Edits to a nanobody against a PsbP domain protein

The target was the PsbP C-terminal domain-containing protein from a Gracilibacteria bacterium.

Target sequence: MQKIIVYLLASMLLLSSCGGNSENPAPKLSQGQPTLLSSGSGFEMYTPEKWSQEGEENLPTPYLGELVLSLRSPSKNYGFSHNLIILKKSLETLVNSSQYSIMNNRATKSKYIQYEKIDAYPIRFRDSDSSRVYIFDAKYNNQTPKLRFIQTAKVCGSDVYLLHFAISLNRSPDDYIKLLETFHCK

Starting nanobody sequence: QVQLQESGGGLVQAGGSLRLSCAASGRTDSLNFVGWFRQAPGKEREFVTAIVVIVGNTNYADSVKGRFTISRDNAKNTAYLQMNSLKPEDTAVYYCAGTDSLGFSSVSDYDYWGQGTQVTVSS

Structure prediction before any mutation:
């Protein structure tokens, strides 16, 4: 009796730590695409399983902070892969995640080329914190193609994380937003 | 794209008060911060205070905390610096500044500057 209960609890805990956990389960994506729980400095988040880590020097960015995660899709197009960039900054003024996301959009939109706003609206993280997601089409610079960006911010105590997906034009942002919503402060 | 104009400087006795104004015009809806800096003779321009435009939260240099108050009238696009309990070491040219940056406490964070207004505090 007691050994069976221990094995069931251990199995549930092992499943939670290997493929996700019951408190932060893997998101349900539109095509069932596999995800894995990625970790960085002070956070965890579900990311696409097949995306691989890439160094800062290989990605153009119009805004710099401390790079804490950089992933790209498997692709033959060098520098134009779908990607996820997460930057970490010290929070120097008392604002919430949504307010910081607004401020970040104001600070960075002019640094893109051919910036075209598609949409912006509230999203909710699993800890019930709210932020604003920005969806826009732009180029990093004159030497990159136009991409769709999906950006938001998450405040974690005295730190703020800036979350950036860049994907192909005309791709739906919905699955990427589901991934952003799994971002969890540690 | 943003023009800033300070007013309200002048000569005041130590312990006195002044109120500075900074009128903003142009594309002011892009600003994240409006702030005040000051430059005393022979010194570098230094941070005094800033206000977060979208929230109204404020930040102060330690040397002015409790004596100076920044505020903003959104309808007039005007920031104010209320300076109380003035000291001779507050004597400086005061500059209004604006930025769309995410930083607020360094001169290099700011793209838009007023011409400055002189504040002189006599002992």
């Amino acid at each position: 009796m007691q050994k069976i209960i221990v094995y069931l609890l251990a199995s549930m805990l092992l499943l939670s730590s290997c493929g996700g956990n019951s408190e932060n389960p893997a998101p349900k994506l539109s095509q069932g695409q596999p995800t894995l729980l990625s970790s960085g400095s002070g956070f965890e988040m579900y990311t696409p399983e097949k995306w691989s880590q890439e160094g800062e020097e290989n990605l153009p960015t119009p805004y710099l902070g401390e790079l804490v995660l950089s992933l790209r899709s498997p692709s033959k197009n060098y520098g134009f892969s779908h990607n996820l960039i997460i930057l970490k900054k010290s929070l120097e003024t008392l604002v919430n995640s949504s307010q910081y996301s607004i401020m970040n959009n104001r600070a960075t939109k002019s640094k893109y080329i051919q910036y075209e706003k598609i949409d912006a609206y509230p999203i909710r993280f699993r800890d019930s914190d709210s932020s604003r997601v920005y969806i826009f089409d732009a180029k990093y610079n004159n030497q990159t193609p136009k991409l769709r960006f999906i950006q938001t911010a998450k405040v974690c105590g005295s730190d703020v994380y800036l979350l950036h997906f860049a994907i192909s034009l005309n791709r739906s942002p919905d699955d990427y937003i589901k991934l952003l919503e799994t971002f969890h402060c540690k | 794209q943003v023009q800033l104009q300070e007013s309200g400087g002048g000569l005041v006795q130590a312990g006195g008060s002044l109120r500075l104004s900074c009128a903003a015009s142009g594309r002011t809806d892009s600003l994240n911060f409006v702030g005040w800096f000051r430059q005393a003779p022979g010194k570098e321009r230094e941070f005094v205070t800033a206000i977060v435009v979208i929230v109204g939260n404020t930040n102060y240099a330690d040397s002015v905390k409790g004596r100076f108050t920044i505020s903003r009238d959104n309808a007039k696009n005007t920031a104010y610096l209320q300076m109380n309990s003035l000291k001779p070491e507050d004597t400086a040219v005061y500059y209004c500044a604006g930025t769309d940056s995410l930083g607020f406490s360094s001169v290099s964070d700011y793209d838009y500057w007023g011409q400055g207004t002189q504040v002189t505090v006599s002992s």

All the structures and outcomes described here were predicted by a model, and none was measured in an experiment.

Trial 1. We began with Ser30Gly, in the binder's CDR1 (numbering is sequential along each chain). The serine only grazed target Arg106. The edit was predicted to be tolerated, with no real change, so the starting design remained the best so far, our incumbent. Glycine grazed the same arginine, which suggested that the serine side chain had contributed little.

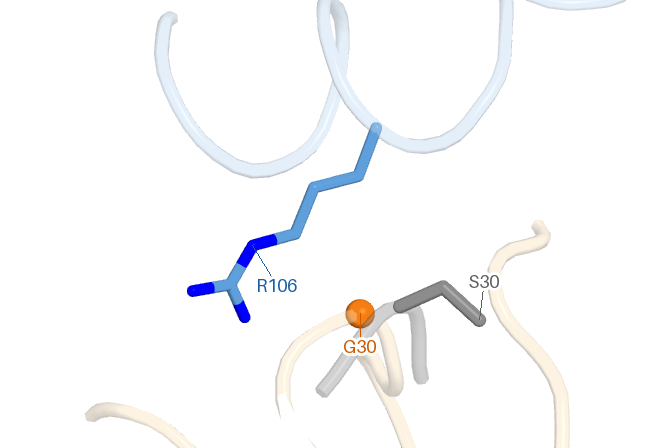
Ser30Gly beside target Arg106, with the old side chain in gray, the new residue in orange and the target in blue. Throughout, dashed lines are the polar contacts of just the one model drawn; some don't hold up in repeat predictions, and the text doesn't count them.

Trial 2. Val52Tyr changed a CDR2 valine that rested against target Thr93 and Met103. The variant was predicted to bind far worse. The model could not place it on the target with confidence, so there were no new contacts to read. Most likely, a space that suited a small, branched side chain could not hold an aromatic ring.

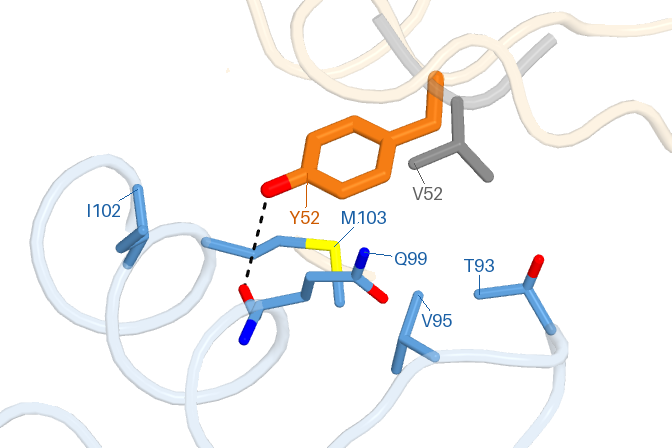
Val52Tyr with target Thr93, Val95, Gln99, Ile102 and Met103.

Trial 3. Back in CDR1 came Asn32Phe. The asparagine made a hydrogen bond to the backbone of target Met103 and lay against both that methionine and target Arg106. By the model, this variant was far less likely to bind. No reliable arrangement of the complex emerged. A phenylalanine side chain cannot supply that hydrogen bond, and its bulk may also have crowded the target helix.

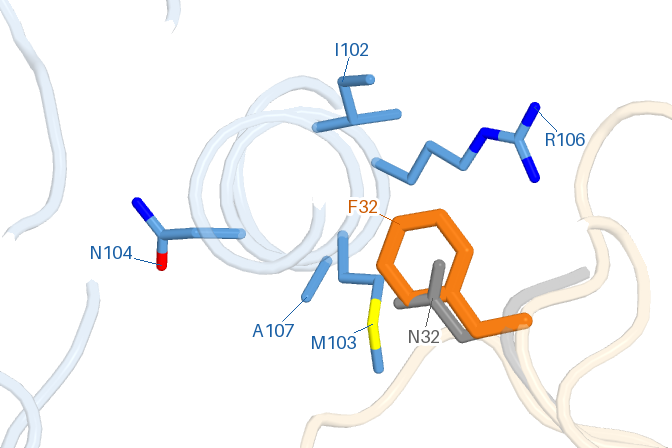
Asn32Phe, laid onto the incumbent's pose, with target Ile102, Met103, Asn104, Arg106 and Ala107.

Trial 4. Val55His replaced a CDR2 valine that leaned on target Gln99. The edit was predicted to be severely damaging. Yet the histidine kept that contact and even added a hydrogen bond to the glutamine, so the contacts did not explain the loss. Perhaps the larger, rigid ring fitted poorly here.

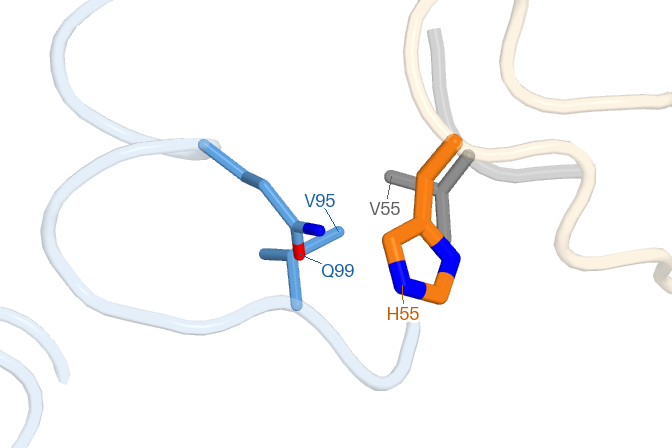
Val55His near target Val95 and Gln99.

Trial 5. In CDR3, Asp100Val changed an aspartate that had only faint contact with target Met103, Arg106, Ala107 and Ser110. The variant was predicted to bind better and became the incumbent. The valine settled against target Ser110, while binder Leu102 lost its contact with target Ala107. One plausible reason for the gain was the removal of a charge that had sat at the edge of the interface without forming a salt bridge.

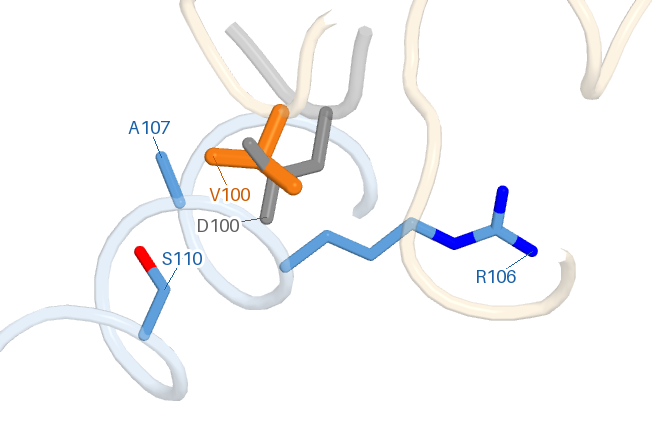
Asp100Val with target Arg106, Ala107 and Ser110.

Trial 6. Leu102Ile altered a CDR3 leucine that, in the new incumbent, nestled among target Leu64, Tyr100, Met103 and Asn104. This variant was predicted to bind worse. The isoleucine kept the helix contacts and reached target Ala107, but lost target Leu64. Since the two side chains are isomers, shape probably mattered: isoleucine branches closer to the backbone and may have filled this hollow less well.

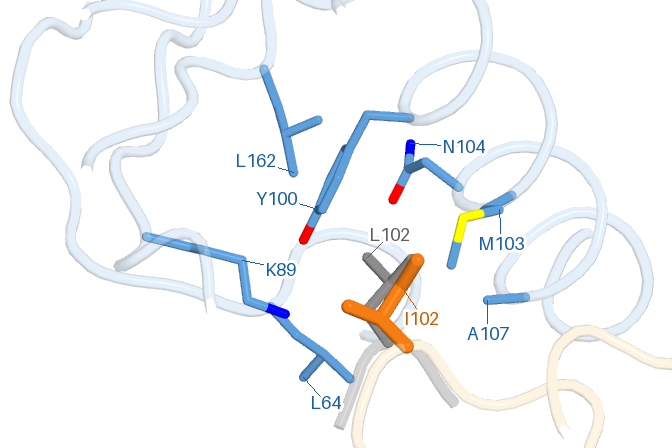
Leu102Ile among target Leu64, Lys89, Tyr100, Met103, Asn104, Ala107 and Leu162.

Trial 7. Val100Ile added a carbon to the binder valine that touched target Ser110. The model judged the variant less likely to bind. The isoleucine only skimmed target Met103, Arg106, Ala107 and Ser110, while binder Leu102 regained target Ala107. Looser contact with the serine may have cost something in this particular design, though that was a tentative explanation.

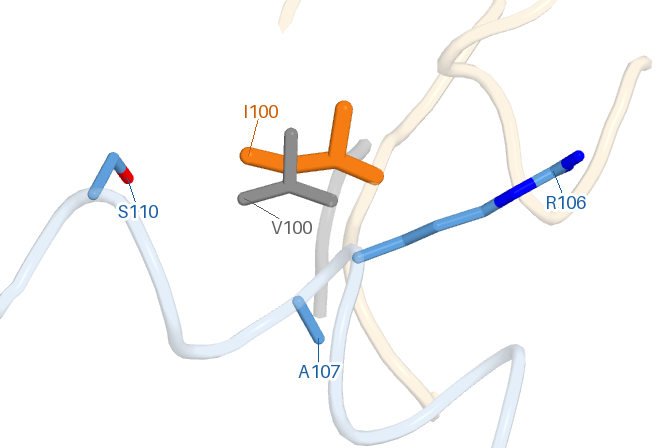
Val100Ile with target Arg106, Ala107 and Ser110.

Trial 8. Ile54Gln changed a CDR2 isoleucine that lay across target Gln99, Ile102 and Met103. The edit was predicted to be damaging. The glutamine gave up those contacts and merely brushed target Arg106. This stretch of helix offered a largely nonpolar surface, and a flexible side chain ending in an amide was probably a poor match for it.

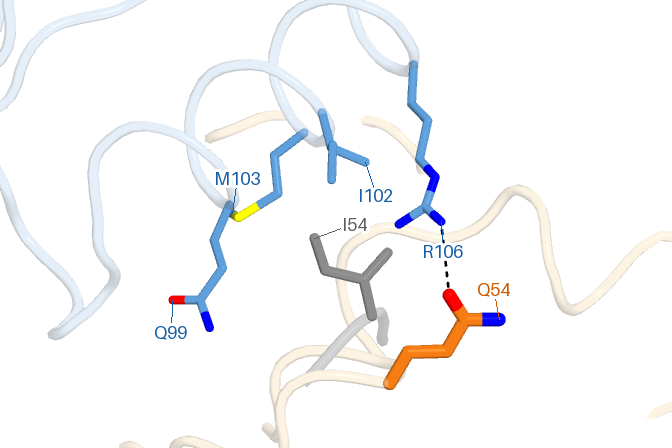
Ile54Gln with target Gln99, Ile102, Met103 and Arg106.

Trial 9. Val100Tyr put an aromatic ring where the binder's valine met target Ser110. Predicted binding was about the same, and the incumbent kept its valine. The tyrosine also lay against that serine, and its backbone formed a hydrogen bond with the backbone of target Ala107. The position apparently had room for a large residue, but neither the bulk nor the added bond brought a net gain.

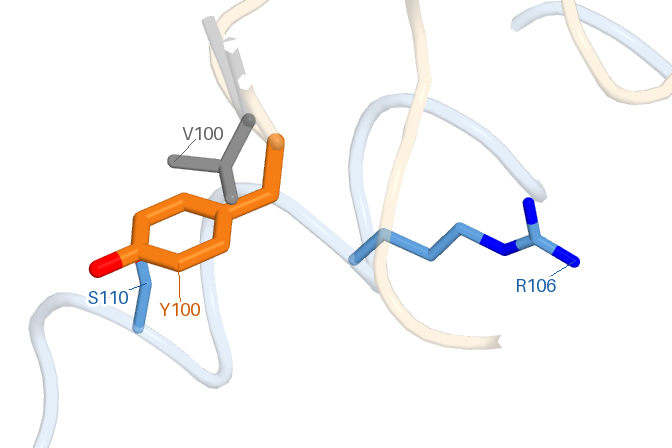
Val100Tyr beside target Arg106 and Ser110.

Trial 10. Ile54Tyr returned to the binder isoleucine that covered target Gln99, Ile102 and Met103. The variant was predicted to bind worse. Like glutamine before it, tyrosine left that patch and made only glancing contact with target Arg106. Together, these trials suggested that the patch suited a compact aliphatic side chain, for which a ring was no substitute.

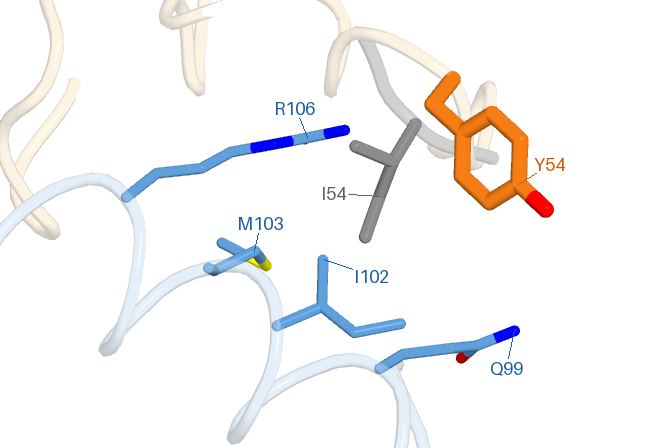
Ile54Tyr with target Gln99, Ile102, Met103 and Arg106.

Trial 11. Asn32Met replaced the binder asparagine that bonded to the backbone of target Met103 and also touched target Arg106. The edit was predicted to be highly damaging. As with phenylalanine, the model found no dependable way to seat the binder. Because methionine is flexible, ring rigidity could hardly be the shared problem. The missing amide, the added size, or both seemed more likely.

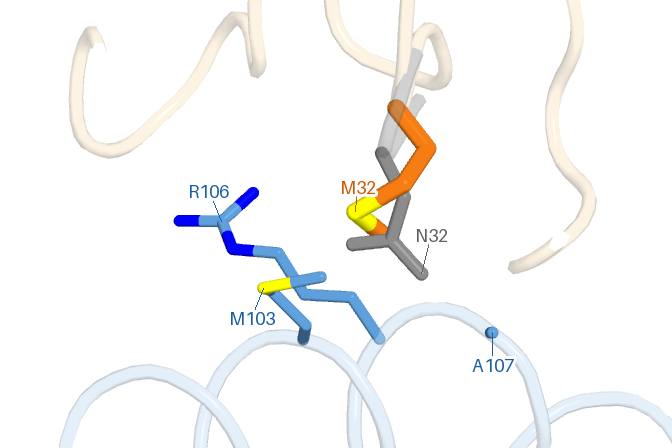
Asn32Met with target Met103, Arg106 and Ala107.

Trial 12. Asp29Tyr changed a CDR1 aspartate that scarcely reached target Arg106. By the model, the variant was less likely to bind. The tyrosine's backbone formed a hydrogen bond to that arginine, and binder Leu102 picked up target Ala107, so the contacts did not account for the decline. Possibly the aspartate had helped to shape the loop, or had attracted the arginine from a distance.

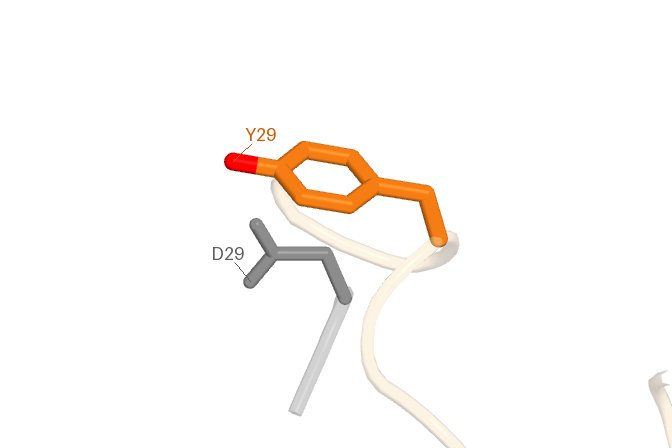
Asp29Tyr, with no target residue close enough to be drawn.

Trial 13. Val55Asn placed a small amide where the binder's valine rested on target Gln99. The edit was predicted to be advantageous, and the new incumbent carried Asp100Val + Val55Asn. The asparagine stayed against the glutamine and formed hydrogen bonds both to it and to the backbone of target Leu94. Binder Leu102 also recovered target Ala107. Histidine had bonded to the glutamine too, so the gain more likely came from asparagine's smaller size and its link to the backbone of the target loop.

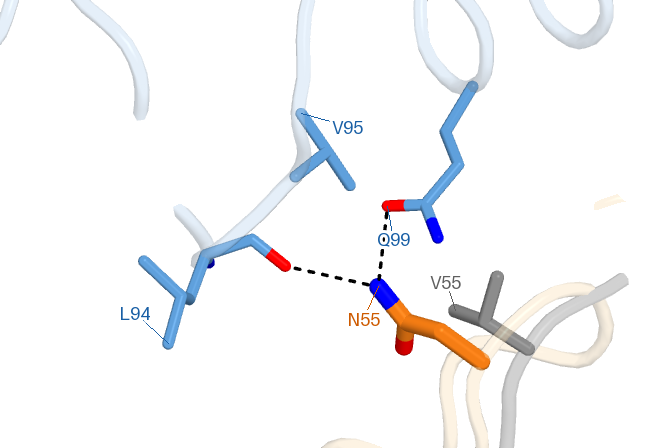
Val55Asn with target Leu94, Val95 and Gln99.

Trial 14. Val100Ile was then tried on this incumbent, in which the binder's valine only grazed target Met103, Arg106 and Ala107. This time the edit was predicted to be tolerated, but it brought no gain and was not kept. The isoleucine made the same faint contacts. The valine no longer sat against target Ser110, so there may have been less to lose than in trial 7.

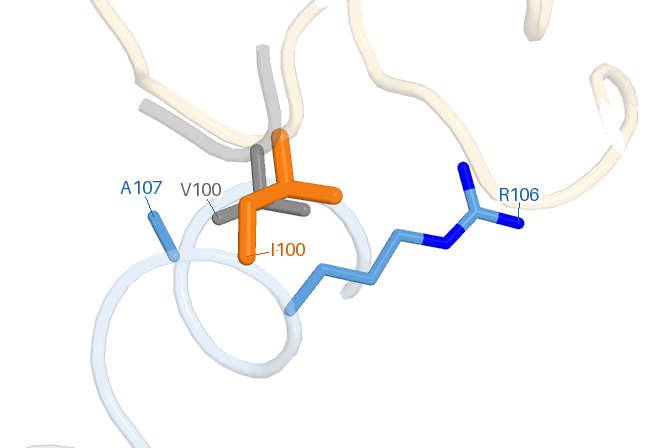
Val100Ile beside target Arg106 and Ala107.

Trial 15. Leu31Asn changed a CDR1 leucine whose backbone made a hydrogen bond to target Arg106. The variant was predicted to bind about as well as the incumbent, which stayed in place. The asparagine preserved that bond. Because the contact ran through the binder's main chain, the identity of the side chain probably mattered little.

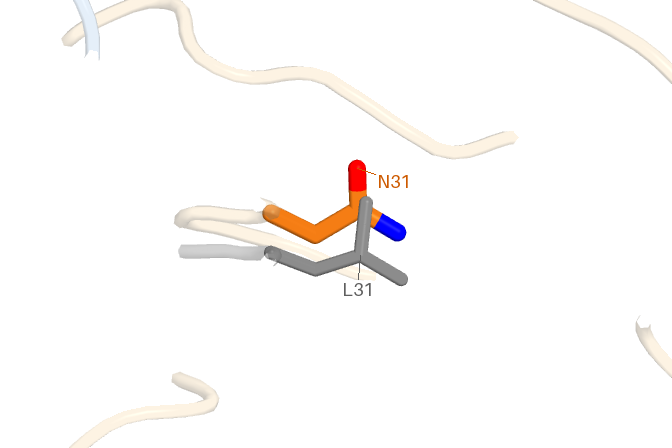
Leu31Asn, with no target residue near enough to appear.

Trial 16. Asn32Glu introduced a negative charge where the binder's asparagine lay against target Met103 and Arg106 and bonded to the methionine's backbone. The variant was predicted to bind far worse. The glutamate formed a salt bridge with the arginine and still touched the methionine, but the backbone hydrogen bond was gone. Binder Leu31 also lost its bond to target Arg106, and binder Val52 its contact with target Met103. The salt bridge apparently could not make up for the close fit of a short amide, which every replacement here had lacked.

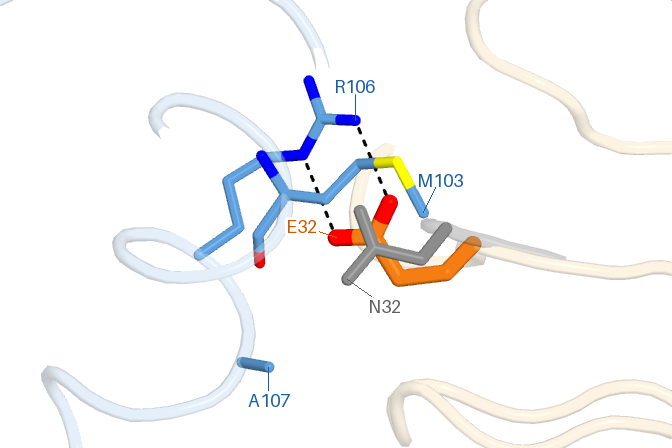
Asn32Glu with target Met103, Arg106 and Ala107.

Trial 17. Val52His revisited the binder valine that sat against target Thr93 and Met103. The model found this variant much less likely to bind. The histidine kept the methionine but traded the threonine for target Val95, and binder Ile54 gained contact with target Arg106. As with tyrosine, the ring was probably too large for the space, and it may have shifted CDR2 against the target.

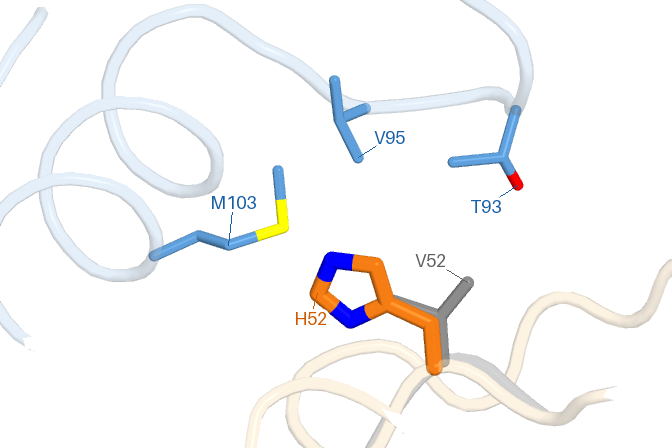
Val52His with target Thr93, Val95 and Met103.

The best design overall was the incumbent from trial 13, carrying Asp100Val + Val55Asn. It was predicted to bind far better than the starting nanobody, and its interface was modelled with confidence.

Final sequence: QVQLQESGGGLVQAGGSLRLSCAASGRTDSLNFVGWFRQAPGKEREFVTAIVVINGNTNYADSVKGRFTISRDNAKNTAYLQMNSLKPEDTAVYYCAGTVSLGFSSVSDYDYWGQGTQVTVSS

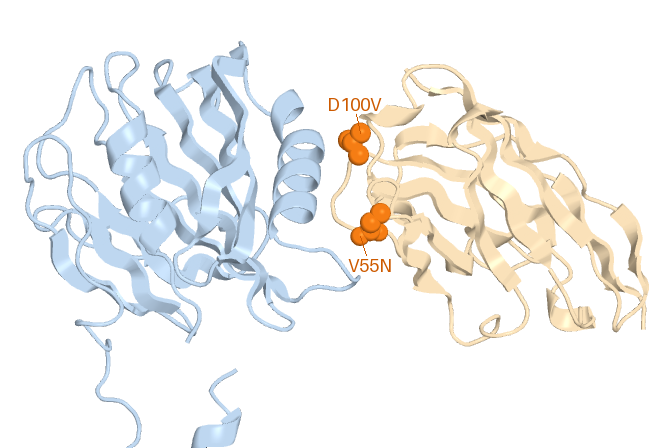
The whole final complex, with the target in pale blue, the binder in pale orange and the side chains changed by Asp100Val + Val55Asn as orange spheres.

So what did this target want from a binder? The predictions favored closely fitting side chains along the target helix from Gln99 to Ala107, centered on Met103, and hydrogen bonds to the neighboring loop. On the nonpolar surface, they preferred a small valine at binder position 52, isoleucine at 54 and leucine at 102. Where the target's backbone was within reach, they preferred asparagine: binder Asn32 bonded to the backbone of target Met103, and binder Asn55 to that of target Leu94, as well as to target Gln99.

Binder Phe33, Asn57, Asn59 and Phe104 also contacted the target loop from Glu92 to Leu94, but they were never edited, so their preferences remained untested. At binder position 100, valine was favored over aspartate, tyrosine did about as well as valine, and isoleucine was worse or equal depending on the rest of the design. Binder positions 30 and 31 each accepted the one edit tried.

The predictions argued against rings at binder positions 52 and 55, larger residues at 32, glutamine or tyrosine at 54, isoleucine at 102 and tyrosine at 29. A new hydrogen bond or salt bridge was not enough by itself: the model favored added polar contacts where a small side chain supplied them and the surrounding fit was preserved.